# Shaping a Minibinder to a Prolyl Isomerase

A phenylalanine on one of the target's strands offers a broad, nonpolar face amid loops rich in polar and charged residues. The target is a peptidyl-prolyl cis-trans isomerase from Betaproteobacteria, and the binder is a 65-residue miniprotein with three helices. All structures and binding outcomes here are computed estimates, untested by experiment.

Target sequence: MKRLLLALGSAALLATAPAFAQSAATHPVVQLKTTQGDIRVELYPEKAPKTVANFLDYVKAGQYNGTIFHRVIKGFMIQGGGYKTNFDEKPTRAPIPLESKNGLKNATGTIAMARTSDPNSATAQFFINTVDNAGLDYPNPDGNGYAVFGKVVSGLDVVKKIEATPTTVRGPMRDVPEKPIVIESATIVSK

Starting binder: MSEMERRLRELLEIVEAYESSESGNDNRHPMVNAFFALQKEARKNGASDEVKRILRELYERLIVQ

Modelled complex:
């Protein structure tokens, strides 16, 4: 008769759907117009909010215009956004904190921030993974990892073309494309 | 020294020889792959302090540069 046991427990477990902090996440898309073709990258502000904001601020300021892919390693990644065609380094804003614990992997076609061995030293330079680089994922390689903040959604063939370019040594720099590969512009594509 | 430490020292020697070379075009990828493989193995087995130090040096030379 006193079988009121039915109503317990269940209401105490508020469900799972609210665990998704459903922000109004639009995924910005940036187009890199290069001398080898166009690359479009989709960015993930919900995964790397400071990194995406920093990257977009540089795009809006024209920072990447006239920079090169100065370090290209076939079977690894292509890196750019720091140097002009004369190999002068463009001035940057303050570095950002590392956002490598966001669950994103350095998989083929992902974009991540370059940095020194100081994990909080990323500024403007970025790289695009041309293979799956699990050795860059937190806590690798140095206990910190590399912060993925987006992926190529168009022009992965352009990325692979850049990856395959002949490279040489230029002064203290290795893995430098023999013919400059220029980011002519970087722009936010509303769609 | 451990087998892991020996292999890491061998890789470091290969990297040093590569760095004294004028050709940058075609040989870094195998060294990066070897580093990632050894790093993965060291992580599975709990690396000694010396293994960690050599891994850090290889990271500085192969990845950061």
């Amino acid at each position: 008769m006193k079988r009121l046991l039915l109503a317990l427990g269940s209401a105490a477990l508020l469900a799972t759907a609210p665990a998704f902090a459903q922000s109004a996440a639009t995924h910005p898309v940036v187009q890199l117009k290069t001398t080898q073709g166009d690359i479009r990258v989709e960015l993930y502000p919900e995964k790397a909010p400071k990194t995406v904001a920093n990257f977009l601020d540089y795009v809006k300021a024209g920072q990447y215009n006239g920079t090169i892919f100065h370090r290209v390693i076939k079977g690894f990644m292509i890196q750019g956004g720091g140097y002009k065609t004369n190999f002068d380094e463009k001035p940057t804003r303050a570095p950002i904190p590392l956002e490598s614990k966001n669950g994103l992997k350095n998989a083929t076609g992902t974009i991540a921030m370059a940095r020194t061995s100081d994990p909080n030293s990323a500024t403007a330079q970025f790289f695009i993974n041309t293979v799956d680089n699990a050795g860059l994922d937190y806590p690798n390689p140095d206990g910190n990892g590399y912060a993925v903040f987006g992926k190529v959604v168009s022009g992965l063939d352009v990325v692979k073309k850049i990856e395959a370019t002949p490279t040489t040594v230029r002064g203290p720099m290795r893995d430098v494309p023999e013919k400059p590969i220029v980011i002519e512009s970087a722009t936010i594509v509303s769609k | 020294m451990s087998e892991m430490e020996r292999r890491l020292r061998e890789l470091l020697e290969i990297v040093e020889a590569y760095e004294s070379s004028e050709s940058g075009n075609d040989n870094r990828h195998p060294m990066v792959n070897a580093f990632f493989a050894l790093q993965k193995e060291a992580r599975k087995n709990g690396a000694s302090d010396e293994v960690k130090r050599i891994l850090r040096e290889l990271y500085e030379r192969l990845i950061v540069q």

The phenylalanine is the target's Phe76, which the binder approaches with helices 2 and 3. Each mutant is built on, and compared with, the best binder so far, called the working design.

## Helix 1 and the C-terminal end

The first mutant is Y18E+L62F. Binder Tyr18, in helix 1, rests against the target's Arg174 and forms a backbone hydrogen bond to it, while Leu62, in helix 3, bonds through its backbone to target Arg71. Per the models, the pair appears to compromise binding severely. No reliable bound arrangement emerges, and neither mutation can be singled out.

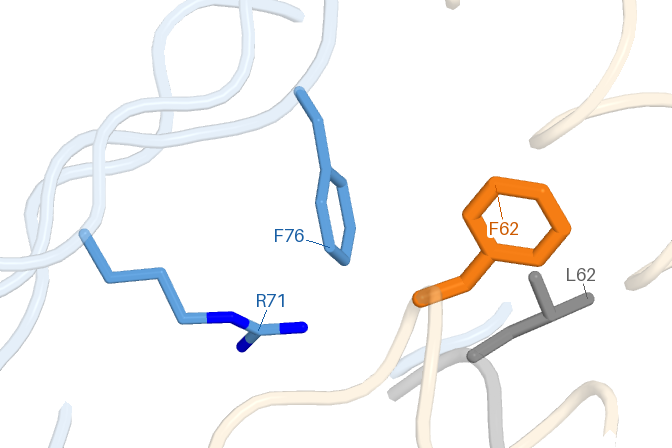
L62F beside target Arg71 and Phe76, with the old side chain gray, the new one orange and target residues blue. In every panel, a dashed line is a polar contact in that particular model; the text follows the consensus of the predictions, so the two can differ.

V64A shortens a residue in the binder's tail that lies against the target's Thr116 and Ser117. Assuming the binder acquires V64A, the complex is predicted to be less stable. Alanine only grazes target Ser117 and Tyr146, and helix 2 loses some contact with target Asn140 and Pro141. Valine's branches probably help seat the tail.

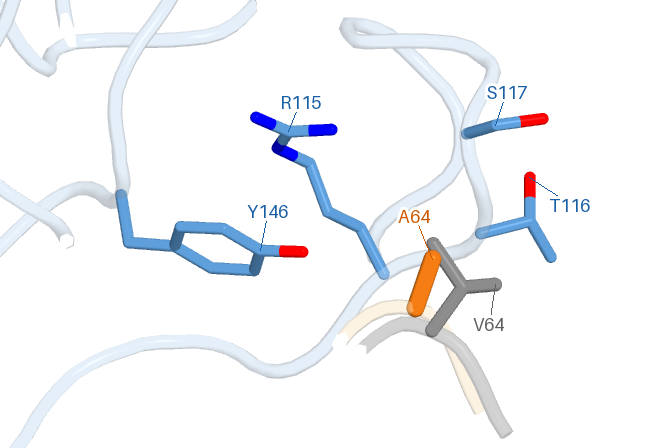
V64A with target Arg115, Thr116, Ser117 and Tyr146.

I63K changes a helix 3 residue that sits against the target's Phe76 and Tyr146, its backbone bonded to target Arg71. Following I63K, the binder is expected to bind far more weakly. Its placement becomes uncertain. A likely reason is that a charged group gives up water in this aromatic setting and gains little in return.

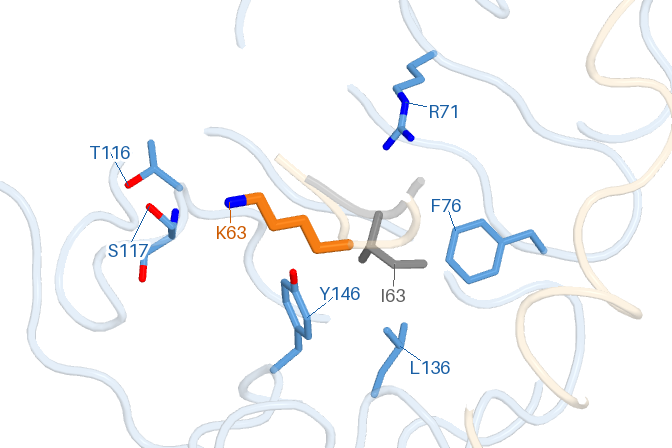
I63K among target Arg71, Phe76, Leu136 and Tyr146.

## The target-facing side of helix 2

H29N replaces a binder histidine that lies over the target's Lys74 and Gly75 and hydrogen-bonds to the Gly75 backbone. In simulations of the complex, this mutant is predicted to bind much less favorably than the working design. The models settle on no dependable docking. Asparagine can also form hydrogen bonds, so histidine's reach and flat ring may be what suit this turn.

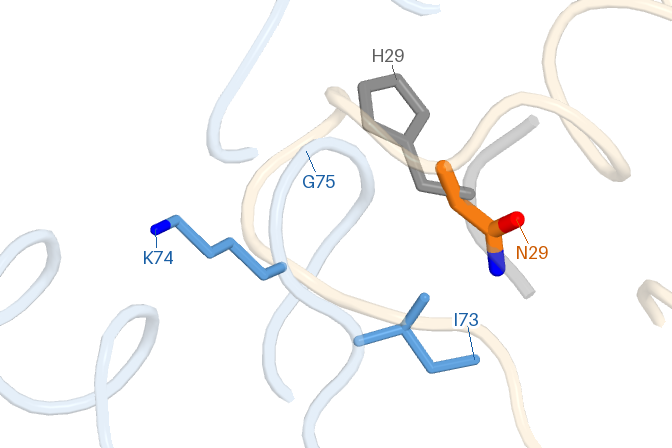
H29N, superposed on the earlier pose, near target Ile73, Lys74 and Gly75.

F36I alters the binder ring that covers the target's Phe76, Gly135 and Leu136. By the models' estimate, F36I sharply weakens binding. The mutant finds no well-defined position. Isoleucine is also hydrophobic, but its shorter, branched shape probably cannot span the same surface.

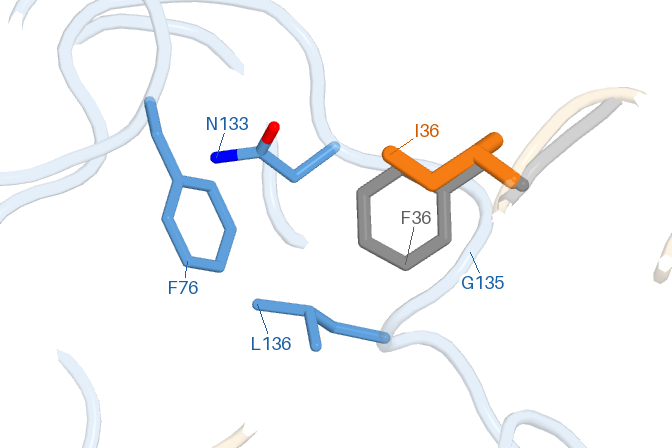
F36I, superposed on the earlier pose, with target Phe76, Asn133, Gly135 and Leu136.

## Helix 3 and the tail

I63D+V64T changes both the binder isoleucine against target Phe76 and Tyr146 and the valine against target Thr116 and Ser117. With these mutations, the complex is predicted to be far less stable. Its geometry is too uncertain to interpret. Making two nonpolar contacts polar is a plausible cause, though their shares cannot be separated.

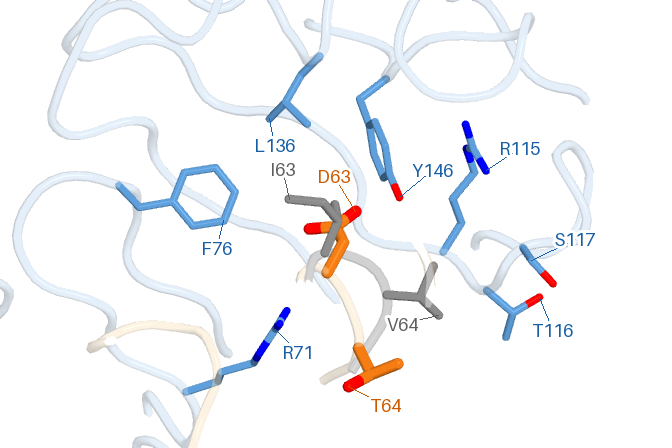
I63D+V64T, superposed on the earlier pose, near target Phe76, Thr116, Ser117 and Tyr146.

Q65V replaces the binder's terminal glutamine, which only brushes the target's Arg71. After Q65V, the binder is expected to bind about as strongly as before. Valine nestles among target Phe76, Met77, Gln79, Phe127 and Tyr146, with backbone hydrogen bonds to Arg115 and Tyr146. Meanwhile, binder Phe35 leaves target Pro141 and binder Tyr59 loses its bond to target Asp142, so gains and losses may cancel. The starting binder remains the working design.

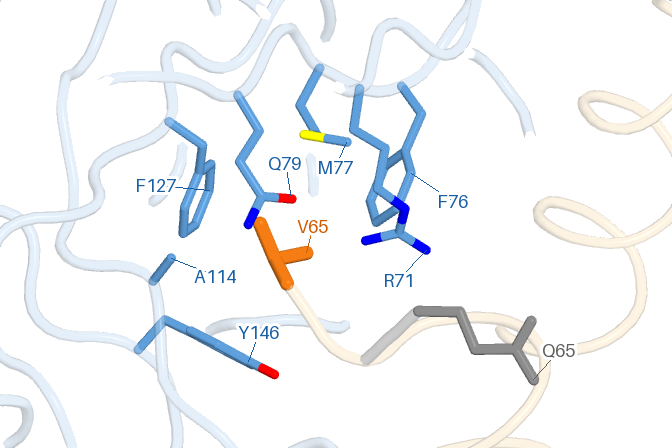
Q65V, with the old binder superposed on the new pose, among target Phe76, Met77, Gln79, Phe127 and Tyr146.

Y59F removes a hydroxyl from helix 3. Binder Tyr59 hydrogen-bonds to the target's Arg115, Asp142 and Tyr146, and lies against Ser117, Pro141, Asp142 and Tyr146. In simulations, the Y59F mutant is predicted to bind more favorably than the working design, and it takes that design's place. Phenylalanine keeps the ring's packing without those hydrogen bonds. Perhaps they did not repay the cost of stripping water from the hydroxyl, which would leave the ring as the useful part.

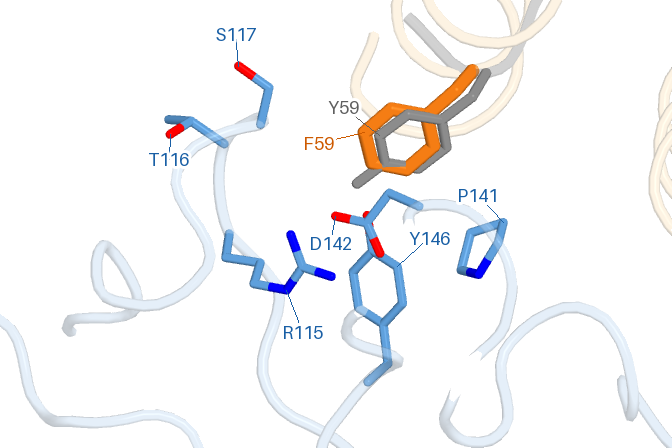
Y59F with target Arg115, Ser117, Pro141, Asp142 and Tyr146.

## The surface around target Ile73 and Phe76

V32I adds a carbon to a helix 2 residue that touches the target's Phe76. Per the models, V32I appears to boost binding, and it joins Y59F in the working design. Isoleucine retains Phe76 and also reaches target Ile73, probably filling this nonpolar patch more completely. Binder Tyr18 loses its backbone bond to target Arg174, evidently an affordable change.

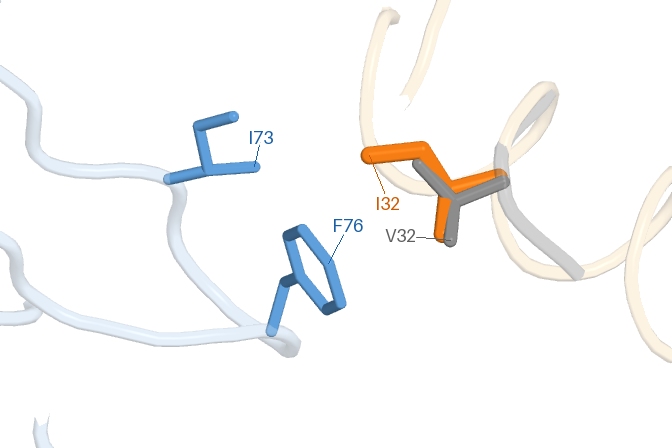
V32I against target Ile73 and Phe76.

H29Y+I32R replaces the binder histidine at the target's Lys74–Gly75 turn and the isoleucine spanning target Ile73 and Phe76. Should the binder acquire both, the complex is expected to be much less stable. Tyrosine scarcely meets Gly75 and loses the hydrogen bond, while arginine keeps Phe76 but gives up Ile73. Binder Phe36 also parts from target Phe76 and Leu136, suggesting that the larger side chains together unseat the helix.

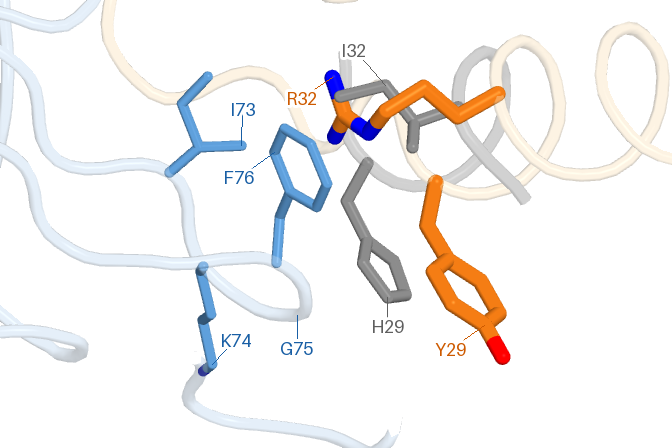
H29Y+I32R with target Ile73, Lys74, Gly75 and Phe76.

I63D, now alone, changes the binder isoleucine that leans on target Phe76 and Tyr146. Following I63D, predicted binding is far weaker. No trustworthy complex forms in the models, so aspartate could by itself account for the earlier I63D+V64T result. With lysine also disfavored, this position seems to need nonpolar bulk and to reject either charge.

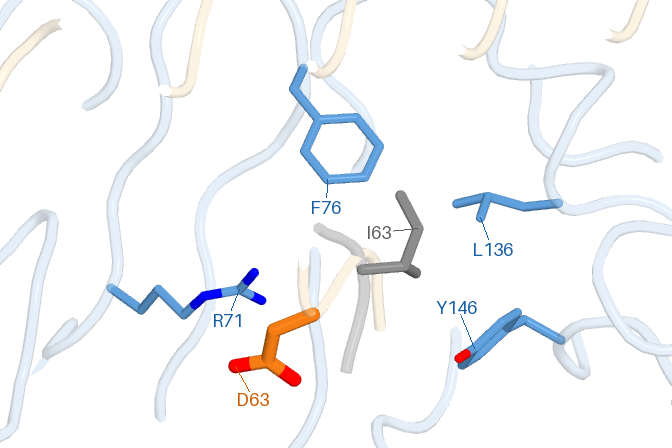
I63D among target Arg71, Phe76, Leu136 and Tyr146.

H29N+F36Y alters the binder histidine bonded to target Gly75 and the phenylalanine over target Phe76, Gly135 and Leu136. The mutant is computed to bind much less favorably than the working design. Asn29 touches Gly75 without the hydrogen bond. Tyr36 bonds to target Asn133 and keeps Gly135, but loses Phe76 and Leu136. Lost packing may contribute, yet H29N alone was already costly, so the effect of F36Y remains unresolved.

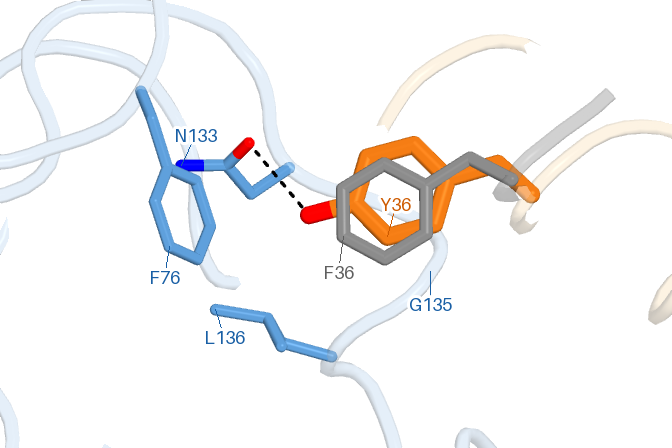
F36Y with target Phe76, Asn133, Gly135 and Leu136.

## The rim near target Pro141 and Arg174

S21Q lengthens a binder loop residue whose backbone hydrogen-bonds to the target's Arg174. According to the models, S21Q appears to be neutral, and the working design keeps serine. Glutamine preserves the same bond, as expected for a contact that does not use the side chain.

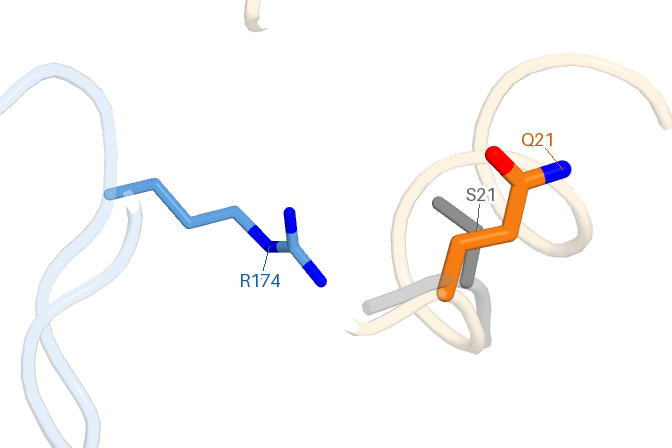
S21Q near target Arg174.

D26E+Q39V changes two separate places. Binder Asp26, in the loop, lies near the like-charged target Asp175. Binder Gln39, in helix 2, touches target Asn140 and Pro141 and bonds to the Pro141 backbone. Assuming the binder acquires both mutations, the complex is predicted to be more stable, and both enter the working design. Glu26 has no persistent target contact, while Val39 rests on Pro141. Reduced repulsion, a nonpolar partner for the proline ring, or both could explain the gain.

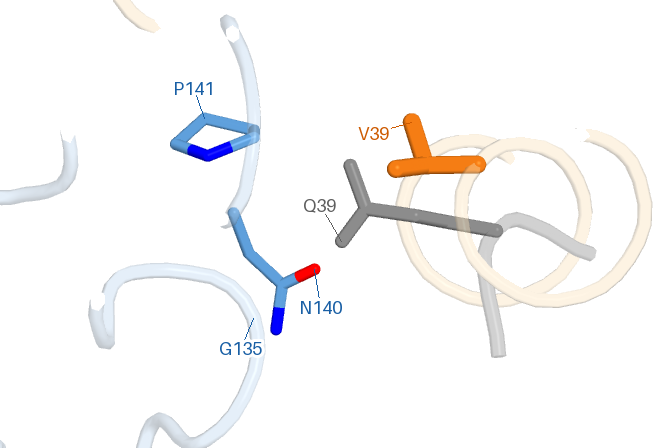
Q39V with target Gly135, Asn140 and Pro141.

R28K+P30E alters the start of helix 2. Binder Arg28 lies against target Ile73 and forms a salt bridge with target Asp175, close to the like-charged target Arg71. Binder Pro30 makes no lasting contact. After these mutations, the binder is expected to bind more strongly, and both are carried forward. Lys28 keeps arginine's contacts and Glu30 adds none, but binder Asn25 gains hydrogen bonds to the target's Val72 backbone and Asp175. The benefit may therefore be indirect, through a better-seated loop, and belongs to the pair.

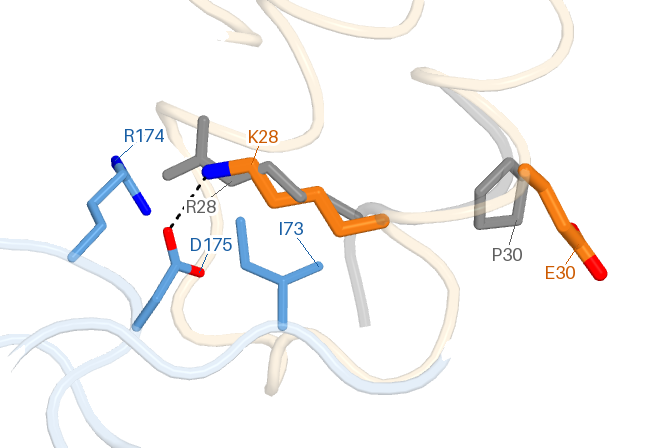
R28K+P30E with target Ile73, Arg174 and Asp175.

Y18H replaces the helix 1 tyrosine, which by now only skims the target's Arg174 and Asp175. In simulations, this mutant is predicted to bind about as favorably as the working design, which stays unchanged. Histidine makes no regular contact, suggesting that this position now contributes little directly.

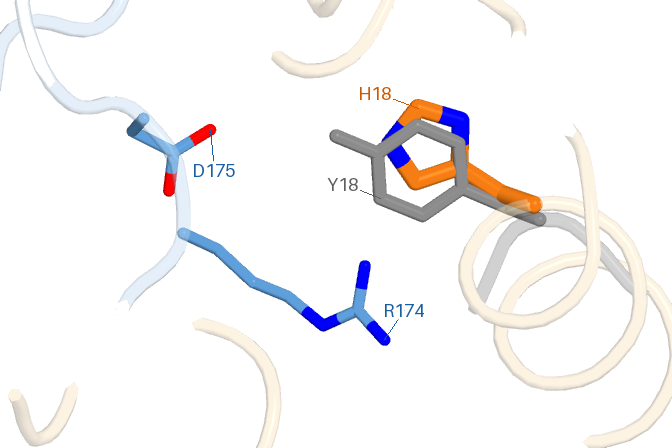
Y18H near target Arg174 and Asp175.

Y18M+I32T changes that same binder tyrosine along with the isoleucine on target Ile73 and Phe76. Per the models, the combination appears to compromise binding heavily. No convincing bound structure results. Since position 18 tolerates histidine, suspicion falls on placing a smaller, polar threonine on the hydrophobic patch, although neither mutation is tested alone.

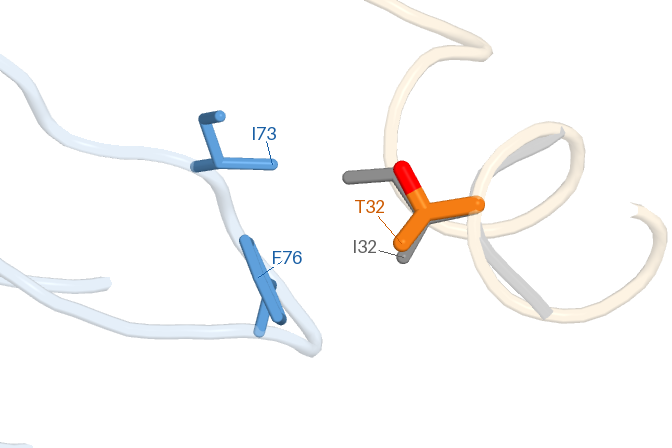
I32T, superposed on the earlier pose, with target Ile73 and Phe76.

F35H replaces a helix 2 ring that rests on the target's Pro141. With F35H, the complex is predicted to be about as stable as before, and phenylalanine stays. Histidine makes only slight contact with the proline, so this packing seems dispensable, perhaps because binder Val39 and Phe59 also cover it.

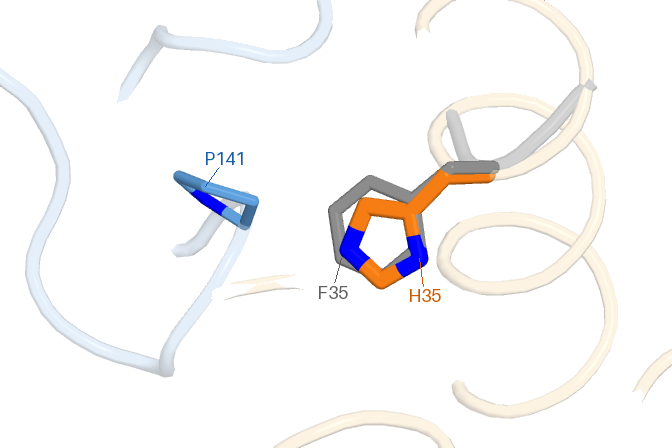
F35H beside target Pro141.

## The assembled interface

The best design carries D26E, R28K, P30E, V32I, Q39V and Y59F. It is predicted to bind far better than the starting binder, with a confidently modeled interface.

Final binder: MSEMERRLRELLEIVEAYESSESGNENKHEMINAFFALVKEARKNGASDEVKRILRELFERLIVQ

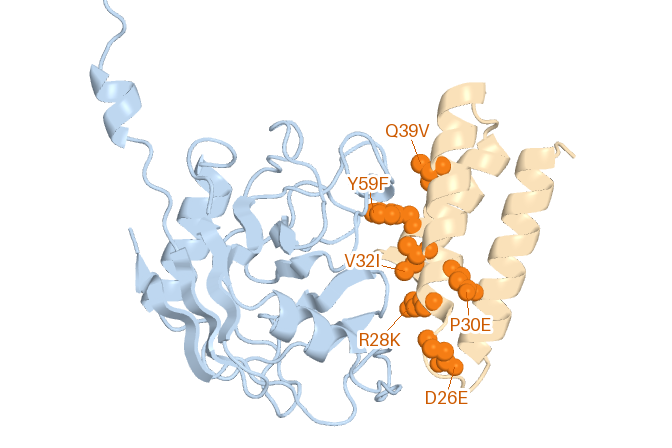
The final complex, with the target pale blue, the binder pale orange and side chains that differ from the start as orange spheres.

The predictions favor a nonpolar core around the target's Phe76. Binder position 32 does best with isoleucine reaching to target Ile73, position 36 with phenylalanine extending to target Leu136, and position 63 with isoleucine against target Tyr146. Beside this core, they prefer phenylalanine to tyrosine at binder position 59, valine to alanine at 64, and histidine at 29, against the target's Lys74–Gly75 turn.

At the rim, the favored design places binder Lys28 and Asn25 against target Asp175, and binder Val39 on target Pro141. Support for Lys28 and Val39, as for Glu26 and Glu30, comes only from paired mutations. Binder positions 18, 21, 35 and 65 each accept a substitution with little predicted effect.

The models argue against charge at binder position 63, against trading the ring at 29 for asparagine or the ring at 36 for isoleucine, and, less directly, against polar residues at 32. On this surface, they favor closely fitted nonpolar side chains at the center, even at the price of some hydrogen bonds.